# Designing an antibody Fv against Grainyhead-like protein 3

Target, Grainyhead-like protein 3 from Percomorphaceae: MKRLYPDREQVSSAPSKHARREDPQRVLLYVRTHTEEVFDALMLSAPTLSGLRDAVSEKYGLQKDTIGKIYKKCKRGIFIHMDDNIIQHYTNQAAFLIEMSEVSNGQFQVTLIEV

Starting Fv, numbered sequentially along each chain: VH: QVQLVQSGAEVKKPGSSVKVSCKASGGRFLIYDISWVRQAPGQGLEWMGWINSILGQENYAQKFQGRVIITADESSNTAYMELNSLKSEDTAVYYCAKDHEEEIGRVLVTLGISLGIWGQGTMVTVSS VL: DIVLTQTPLSLPVSLGDQASISCRSSQSLLNSNGNNYLHWYLQKPGQSPKLLIYKASNRASGVPDRFSGSGSGTDFTLKISRVEAEDLGVYFCSQSIEDYTLTFGAGTKLELK

A model of the two together, with the target as the first chain:
């Protein structure tokens, strides 16, 4: 079951929060597999690798602890480890082809291919 | 159902090259994990290499490293195998084959190189 | 490199017989996840190979239940409980324990006596 949220949750923060950061903590991605034509929204509960794992696990019915490394393949073919730092810097809805394959250690490797 | 349709038979002279095509049809966004396997007359199966057309990854058997080039064209859903510097020993049927996929949870997952769907084969004869 | 040794190389049978084909690997094909990365194919005369069994014991879709795979580590067996004419051909094992790499056994020809 996919979850749909507004692009941004309005936060009326205390002055200390405004002095540090105003950006919403939610990340919205669009994903599809190679067998699908239409993208689905993938809403992360937190802008972290753990939040991405949770969203992938829930969307595809995979146990979270069986999801191994998550990579991003950039348009020029470069692979980047997905981590909290990269996810925290997403400010726009990005669209990806998502690929999952079993690797030799028995986990599923997830790759988000930029479209 | 997904099908892999290969290009027709070829007769080649020693020292030349051959390029065999493998087109996936019968579905949408069909094929991204393709291996090439050959079989000389009366002999067993010999894996040549593999490409993932979505990930842009490839790997070749050591025997063919430097002579084989495997490529893919995502827009035509077609993979190619080019074998250079042909010798009479390269006379064989060349197959393309797609990795087996299994439904796990609500998604199809590729299970490594267990070759689930095979093309019809392309005979390449190398003779002077 | 991992070597797969199939025995026998030729297996003459009568229709209705049980058949048993062995594949032995020079290295363990058992992954820490509990799966054995050993697969079986049948190539009927004049046809492309077809996947029968993947990960040692899982039948591919459409494969009759008279085919079964067993074994672990380095020793694997394909059994046919009652051979039919359509089962004749060459059986190959293959391994994929190393990522994105595959090798085949030499094959076992199942043929009529």
């Amino acid at each position: 079951m996919k979850r749909l949220y507004p692009d941004r949750e309005q936060v009326s923060s205390a002055p200390s929060k405004h002095a540090r950061r105003e950006d919403p903590q939610r990340v919205l991605l669009y994903v599809r597999t190679h067998t699908e034509e239409v993208f689905d929204a993938l809403m992360l509960s937190a802008p972290t690798l753990s939040g991405l794992r949770d969203a992938v696990s829930e969307k595809y019915g995979l146990q979270k602890d069986t999801i191994g490394k998550i990579y991003k393949k950039c348009k020029r073919g470069i692979f980047i480890h997905m981590d909290d730092n990269i996810i925290q810097h997403y400010t726009n809805q990005a669209a990806f082809l998502i690929e999952m394959s079993e690797v030799s250690n028995g986990q599923f490797q997830v790759t988000l291919i930029e479209v | 159902q997904v099908q892999l349709v290969q290009s027709g038979a070829e007769v080649k002279k020693p020292g030349s090259s051959v390029k065999v095509s493998c087109k996936a049809s019968g579905g949408r966004f069909l094929i991204y994990d393709i291996s090439w396997v050959r079989q000389a007359p009366g002999q067993g199966l010999e894996w040549m290499g593999w490409i993932n057309s979505i990930l842009g990854q490839e790997n070749y058997a050591q025997k063919f490293q430097g002579r084989v080039i495997i490529t893919a064209d995502e827009s035509s859903n077609t993979a190619y195998m080019e074998l250079n510097s042909l010798k009479s020993e390269d006379t064989a049927v060349y197959y393309c084959a797609k990795d087996h996929e299994e439904e796990i949870g609500r998604v199809l997952v590729t299970l490594g190189i267990s070759l689930g769907i095979w093309g019809q084969g392309t005979m390449v004869t190398v003779s002077s | 490199d991992i070597v797969l040794t199939q025995t026998p190389l030729s297996l003459p049978v009568s229709l209705g017989d049980q058949a048993s084909i062995s594949c032995r690997s020079s290295q363990s094909l058992l992954n820490s996840n509990g799966n054995n990365y050993l697969h079986w194919y049948l190539q009927k005369p004049g046809q492309s190979p077809k996947l029968l069994i993947y990960k040692a014991s899982n039948r591919a879709s459409g494969v009759p239940d008279r085919f079964s795979g067993s074994g672990s580590g380095t020793d694997f067996t394909l059994k046919i409980s009652r051979v039919e004419a359509e089962d004749l051909g060459v059986y190959f094992c293959s391994q994929s324990i190393e990522d994105y790499t595959l090798t085949f056994g030499a094959g076992t020809k199942l043929e009529l006596k």

All structures and binding changes here were predicted by a computational model, not measured.

## Round 1: heavy-chain V107->I

Heavy-chain V107, in CDR-H3, rested against target Y60, L62 and M100. With V107->I, predicted binding improved, and the change was kept. Isoleucine retained those contacts and reached target T33, so its extra carbon probably filled this largely hydrophobic patch better.

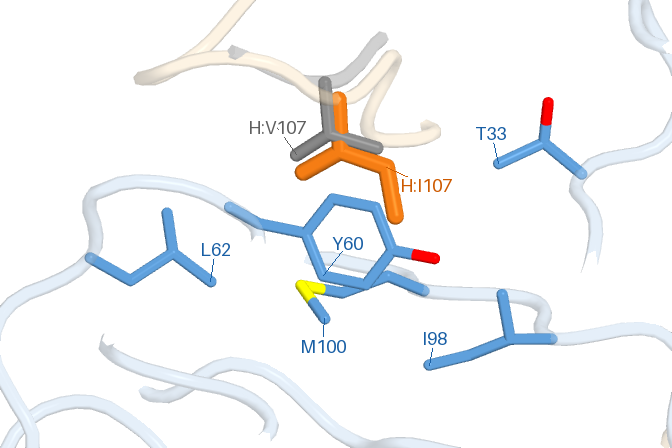
Heavy-chain V107->I near target T33, Y60, L62 and M100, with the old side chain gray, the new one orange and target residues blue. Here and below, any dashes link polar atoms that lie close in one sampled model; the discussion ignores those that don't recur across predictions.

## Round 2: heavy-chain L111->I

Heavy-chain L111, also in CDR-H3, lay against target E102. The computed call for L111->I was a gain, and it was carried forward. Isoleucine touched the same residue, while the heavy chain's own E102 came unfavorably near that target glutamate. These contacts did not explain the gain.

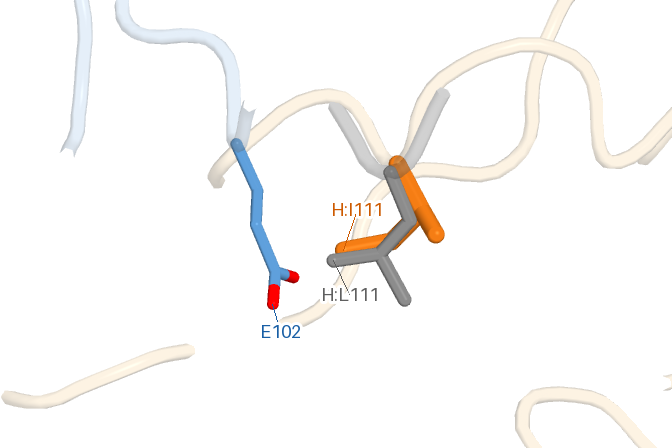
Heavy-chain L111->I beside target E102.

## Round 3: heavy-chain Y32->D

Heavy-chain Y32, in CDR-H1, leaned on target E99 and hydrogen-bonded to it. The Y32->D variant was predicted to bind more weakly than the running best and was dropped. Aspartate put a negative charge beside that glutamate, so repulsion was a likely cause. Light-chain N33 and Y37 also lost contacts with target E102.

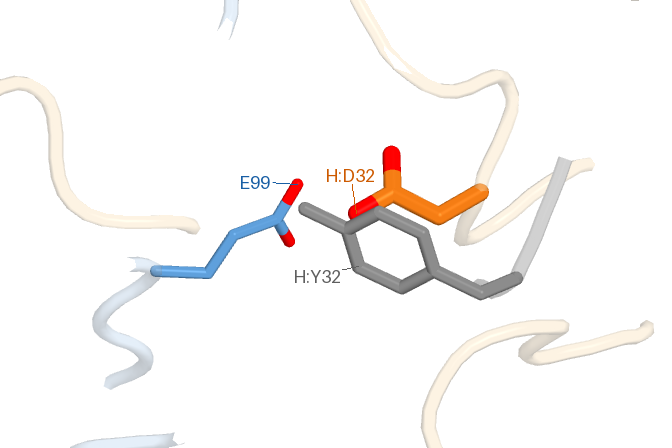
Heavy-chain Y32->D beside target E99.

## Round 4: heavy-chain L55->H/E101->R/I104->V

Heavy-chain L55, in CDR-H2, grazed target F79, Q109 and T111. In CDR-H3, E101 hydrogen-bonded to target H34 but sat near target E99, and I104 touched target F108.

Together the changes were predicted to be beneficial, and all were kept. Heavy-chain H55 met target Q109 and hydrogen-bonded to T111, heavy-chain R101 formed a salt bridge with target E99, and heavy-chain V104 touched target L62 and F108. Turning repulsion into attraction plausibly helped, though this round could not separate the contributions.

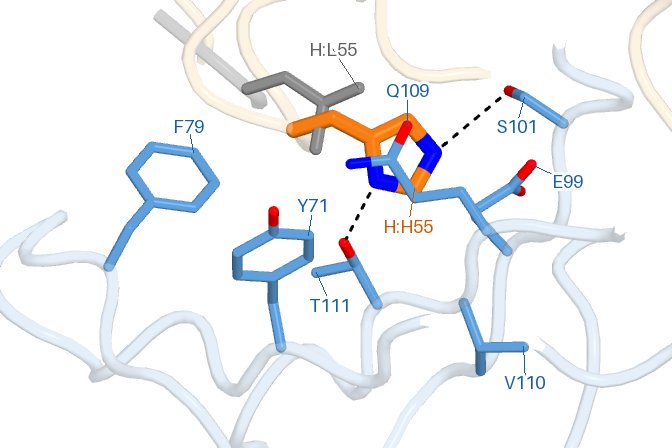
Heavy-chain L55->H near target F79, Q109 and T111.

## Round 5: light-chain D99->P

Light-chain D99, in CDR-L3, hydrogen-bonded to the side chain and backbone of target S104. Computationally, D99->P bound comparably to the running best, so aspartate stayed. Proline only brushed that serine, suggesting that the hydrogen bonds to this loop added little.

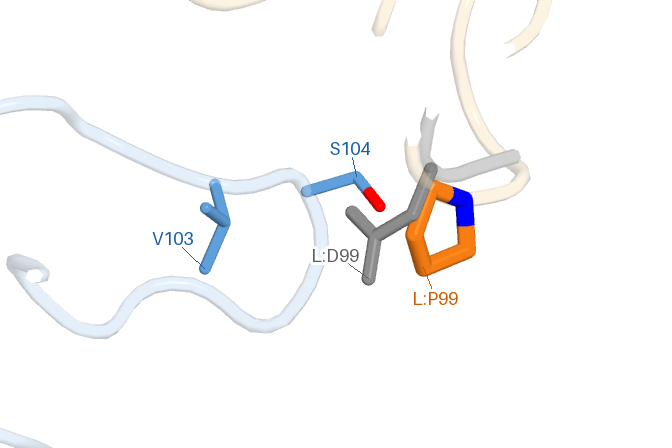
Light-chain D99->P near target V103 and S104.

## Round 6: heavy-chain H55->L/G112->P

Heavy-chain H55 contacted target Q109 and hydrogen-bonded to T111, while heavy-chain G112, in CDR-H3, skimmed target E102. Modelled binding improved, and this pair became part of the running best.

The restored leucine lay against target S101 and Q109, and proline settled against target E102. Proline may have stiffened CDR-H3 in a useful shape, but neither change was tested alone.

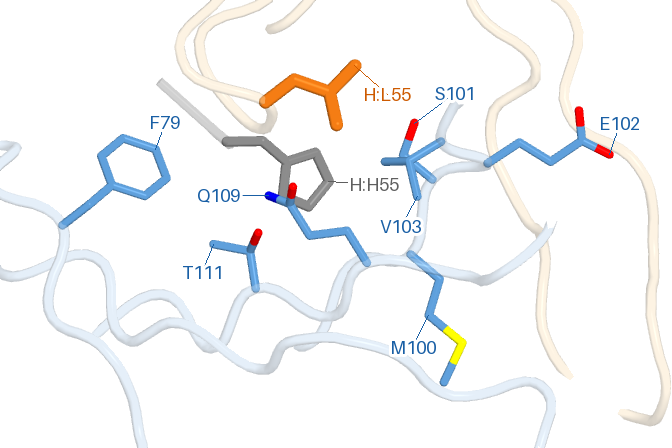
Heavy-chain H55->L near target S101, Q109 and T111.

## Round 7: heavy-chain L30->S

Heavy-chain L30, in CDR-H1, rested on target H34 and made a backbone hydrogen bond with it. L30->S was predicted to compromise binding and was set aside. Serine hardly reached the histidine, and heavy-chain I54 lost its backbone bond to target T111. Leucine's bulk probably helped seat this side of the Fv.

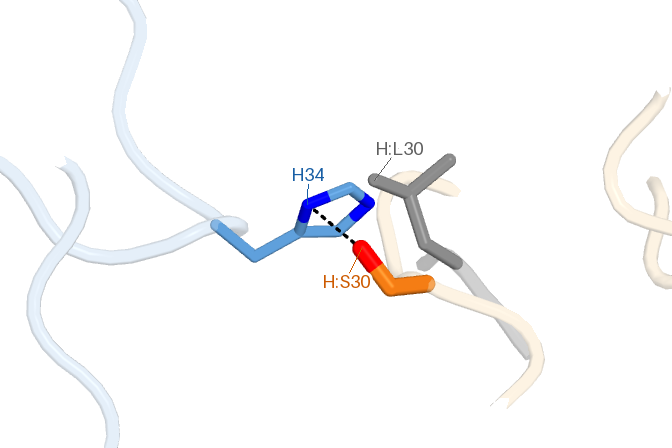
Heavy-chain L30->S beside target H34.

## Round 8: heavy-chain R101->E

Heavy-chain R101 formed a salt bridge with target E99. The predicted call for restoring glutamate was a loss, so arginine stayed. Glutamate regained its hydrogen bond to target H34 but again faced a like charge at target E99. This isolated reversal supported the inference that the charge reversal had helped in round 4.

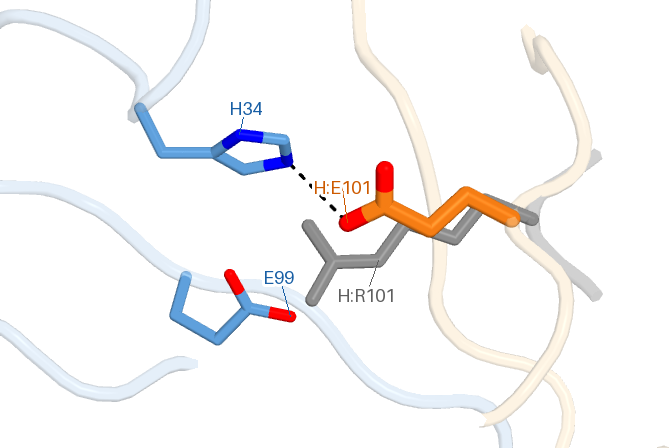
Heavy-chain R101->E near target H34 and E99.

## Round 9: heavy-chain L55->R / light-chain D99->P

Heavy-chain L55 touched target S101 and Q109, whereas light-chain D99 by now had no lasting target contact. This variant was expected to bind more weakly than the running best and was discarded.

Arginine reached target Y71, F79 and Q109 and hydrogen-bonded to Q109 and T111, while proline stayed clear of the target. The proline's earlier neutrality cast suspicion on arginine, which is costly to bury, but the richer contacts did not themselves explain the loss.

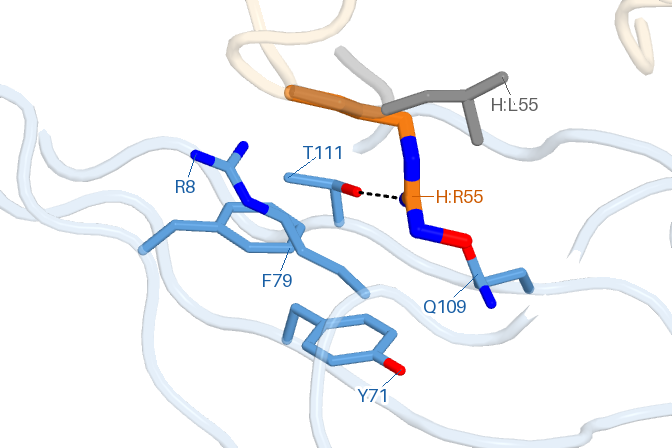
Heavy-chain L55->R near target Y71, F79, Q109 and T111, with the old binder laid onto the new pose.

## Round 10: heavy-chain P112->K / light-chain N33->H/K55->R

Heavy-chain P112 lay against target E102, light-chain N33 (CDR-L1) touched target G106, and light-chain K55 (CDR-L2) formed a salt bridge with target E102. The combination was predicted to be strongly detrimental and was not kept.

The new lysine found no stable partner, histidine shifted to target S104, and arginine preserved the salt bridge. Heavy-chain R28 and L30 also lost contacts with the target loop around H34. The Fv may have shifted, but no single change could be blamed.

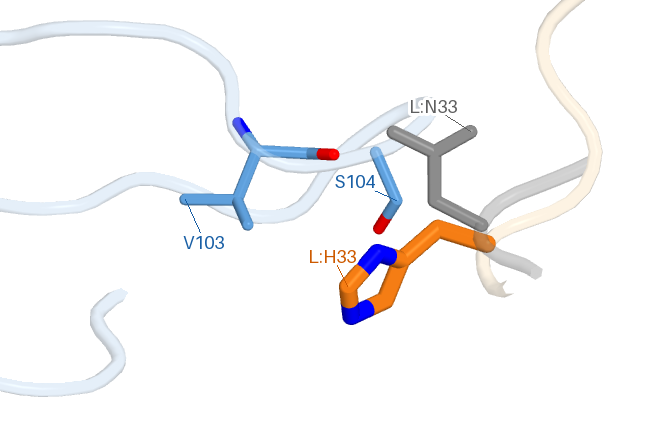
Light-chain N33->H near target V103 and S104, with the old binder laid onto the new pose.

## Round 11: heavy-chain R106->I / light-chain Y37->L

Heavy-chain R106, in CDR-H3, hydrogen-bonded to the backbone of target E58 and K59, and held target Y60 through packing and a bond between backbones. Light-chain Y37, in CDR-L1, hydrogen-bonded to target E102. Computed binding compared very unfavorably with the running best, which was retained.

Isoleucine kept the target Y60 contacts but lost the bonds to that helix's E58 and K59, and leucine lost hold of target E102. Neither side chain can donate a hydrogen bond, which probably mattered, though their shares remained unknown.

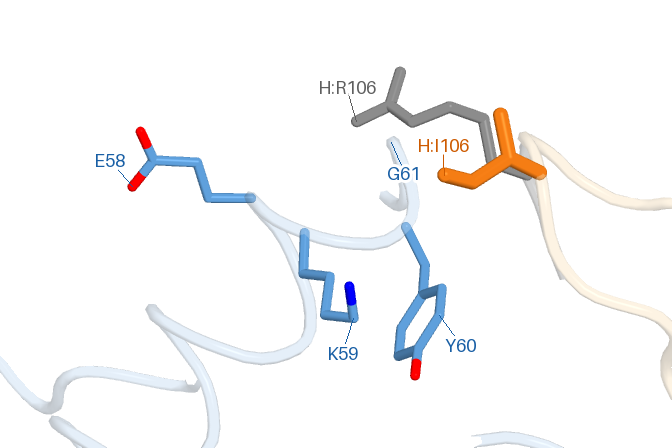
Heavy-chain R106->I near target E58, K59 and Y60.

## Round 12: heavy-chain R28->N/S53->L/T110->R

Heavy-chain R28, in CDR-H1, lay along target H34 to E37, near the like-charged target R32. Heavy-chain S53, in CDR-H2, grazed target K73 and F79. Heavy-chain T110, in CDR-H3, touched target S101 and paired its backbone with target M100 and E102. Predicted binding was essentially unaffected, and the changes were not adopted.

Asparagine touched only target H34, leucine gained a backbone bond to target K73, and arginine kept the backbone pairing while adding a hydrogen bond to target S101. Gains and losses may have cancelled.

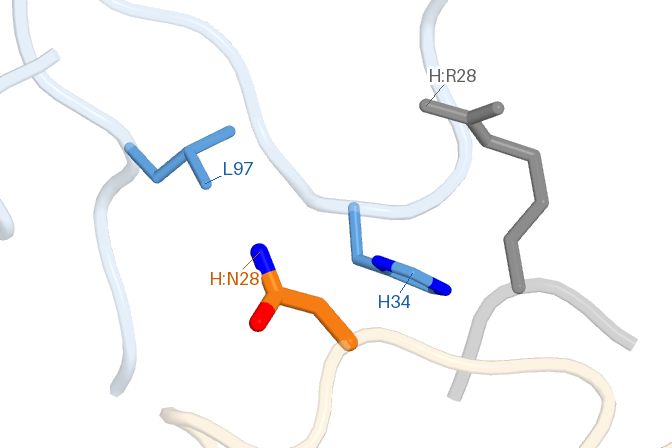
Heavy-chain R28->N near target H34 and L97, with the old binder laid onto the new pose.

## Round 13: heavy-chain Y32->H

Heavy-chain Y32 now rested against target I113. Y32->H left predicted binding about the same, so tyrosine stayed. Histidine made only faint contact with that isoleucine. Read with round 3, this suggested that the position tolerated a smaller ring better than a negative charge.

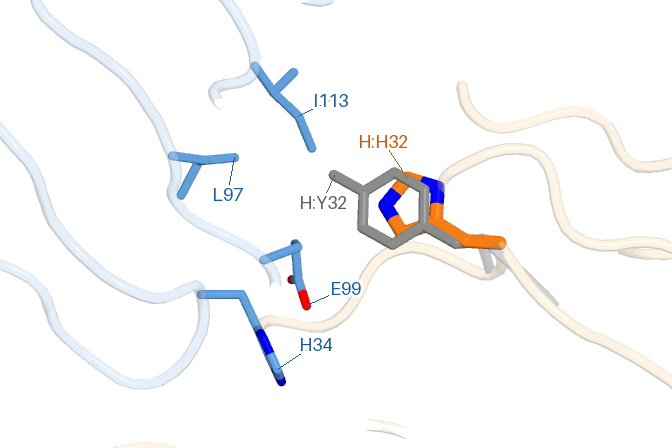
Heavy-chain Y32->H near target H34, L97, E99 and I113.

## Round 14: heavy-chain S53->R/G105->S/I111->V

Heavy-chain S53 brushed target K73 and F79. In CDR-H3, G105 lightly touched target Y60, G61 and L62, and I111 skimmed target E102. The modelled call was a loss, and the running best stood.

Arginine approached the positive target K73, serine hydrogen-bonded to the backbone of target Y60 and G61, and valine's contact remained slight. Repulsion or the loss of glycine's flexibility could have outweighed the new bonds.

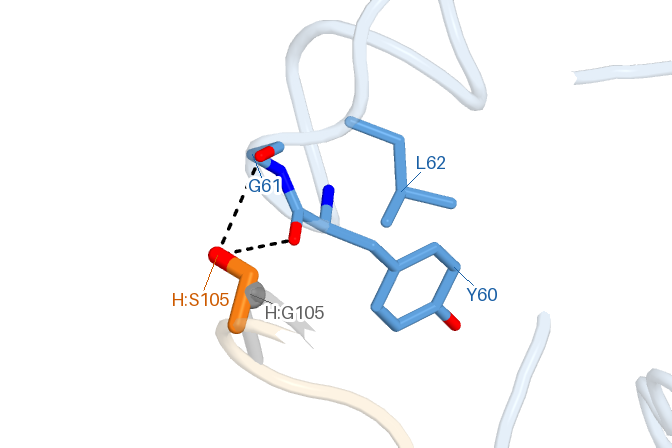
Heavy-chain G105->S near target Y60, G61 and L62.

## The overall best design

The best design came from round 6: VH: QVQLVQSGAEVKKPGSSVKVSCKASGGRFLIYDISWVRQAPGQGLEWMGWINSILGQENYAQKFQGRVIITADESSNTAYMELNSLKSEDTAVYYCAKDHREEVGRILVTIPISLGIWGQGTMVTVSS VL: DIVLTQTPLSLPVSLGDQASISCRSSQSLLNSNGNNYLHWYLQKPGQSPKLLIYKASNRASGVPDRFSGSGSGTDFTLKISRVEAEDLGVYFCSQSIEDYTLTFGAGTKLELK

It carried heavy-chain E101->R/I104->V/V107->I/L111->I/G112->P. Its predicted binding was far better than that of the start, with a confidently modelled interface.

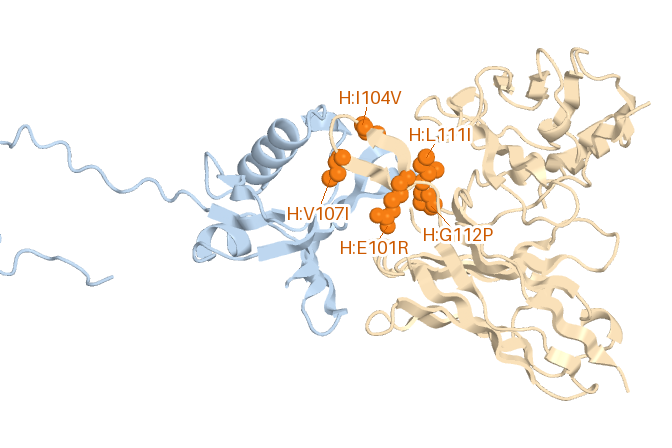
The final complex, with the target pale blue, the binder pale orange and the side chains that differ from the start as orange spheres.

## What this target wants from a binder

The predictions favored an interface centered on CDR-H3. Hydrophobic side chains at heavy-chain 104, 107 and 109 covered target Y60, L62, M100 and F108, with isoleucine preferred over valine at 107. Heavy-chain 110 paired its backbone with the target strand, followed by isoleucine, preferred over leucine at 111, and proline at 112. In CDR-H1, bulky heavy-chain L30 suited target H34.

The acidic target residues favored complementary partners: heavy-chain R101 for target E99, and light-chain K55 and Y37 for target E102. Heavy-chain R106 supplied hydrogen bonds to the target helix, although the evidence for it and for those light-chain residues came from combined changes.

The predictions argued against acidic residues at heavy-chain 32 or 101, serine at heavy-chain 30, and removing the donors at heavy-chain 106 and light-chain 37 together. More tentatively, they disfavored arginine at heavy-chain 53 or 55. Extra hydrogen bonds alone were no guarantee of better predicted binding.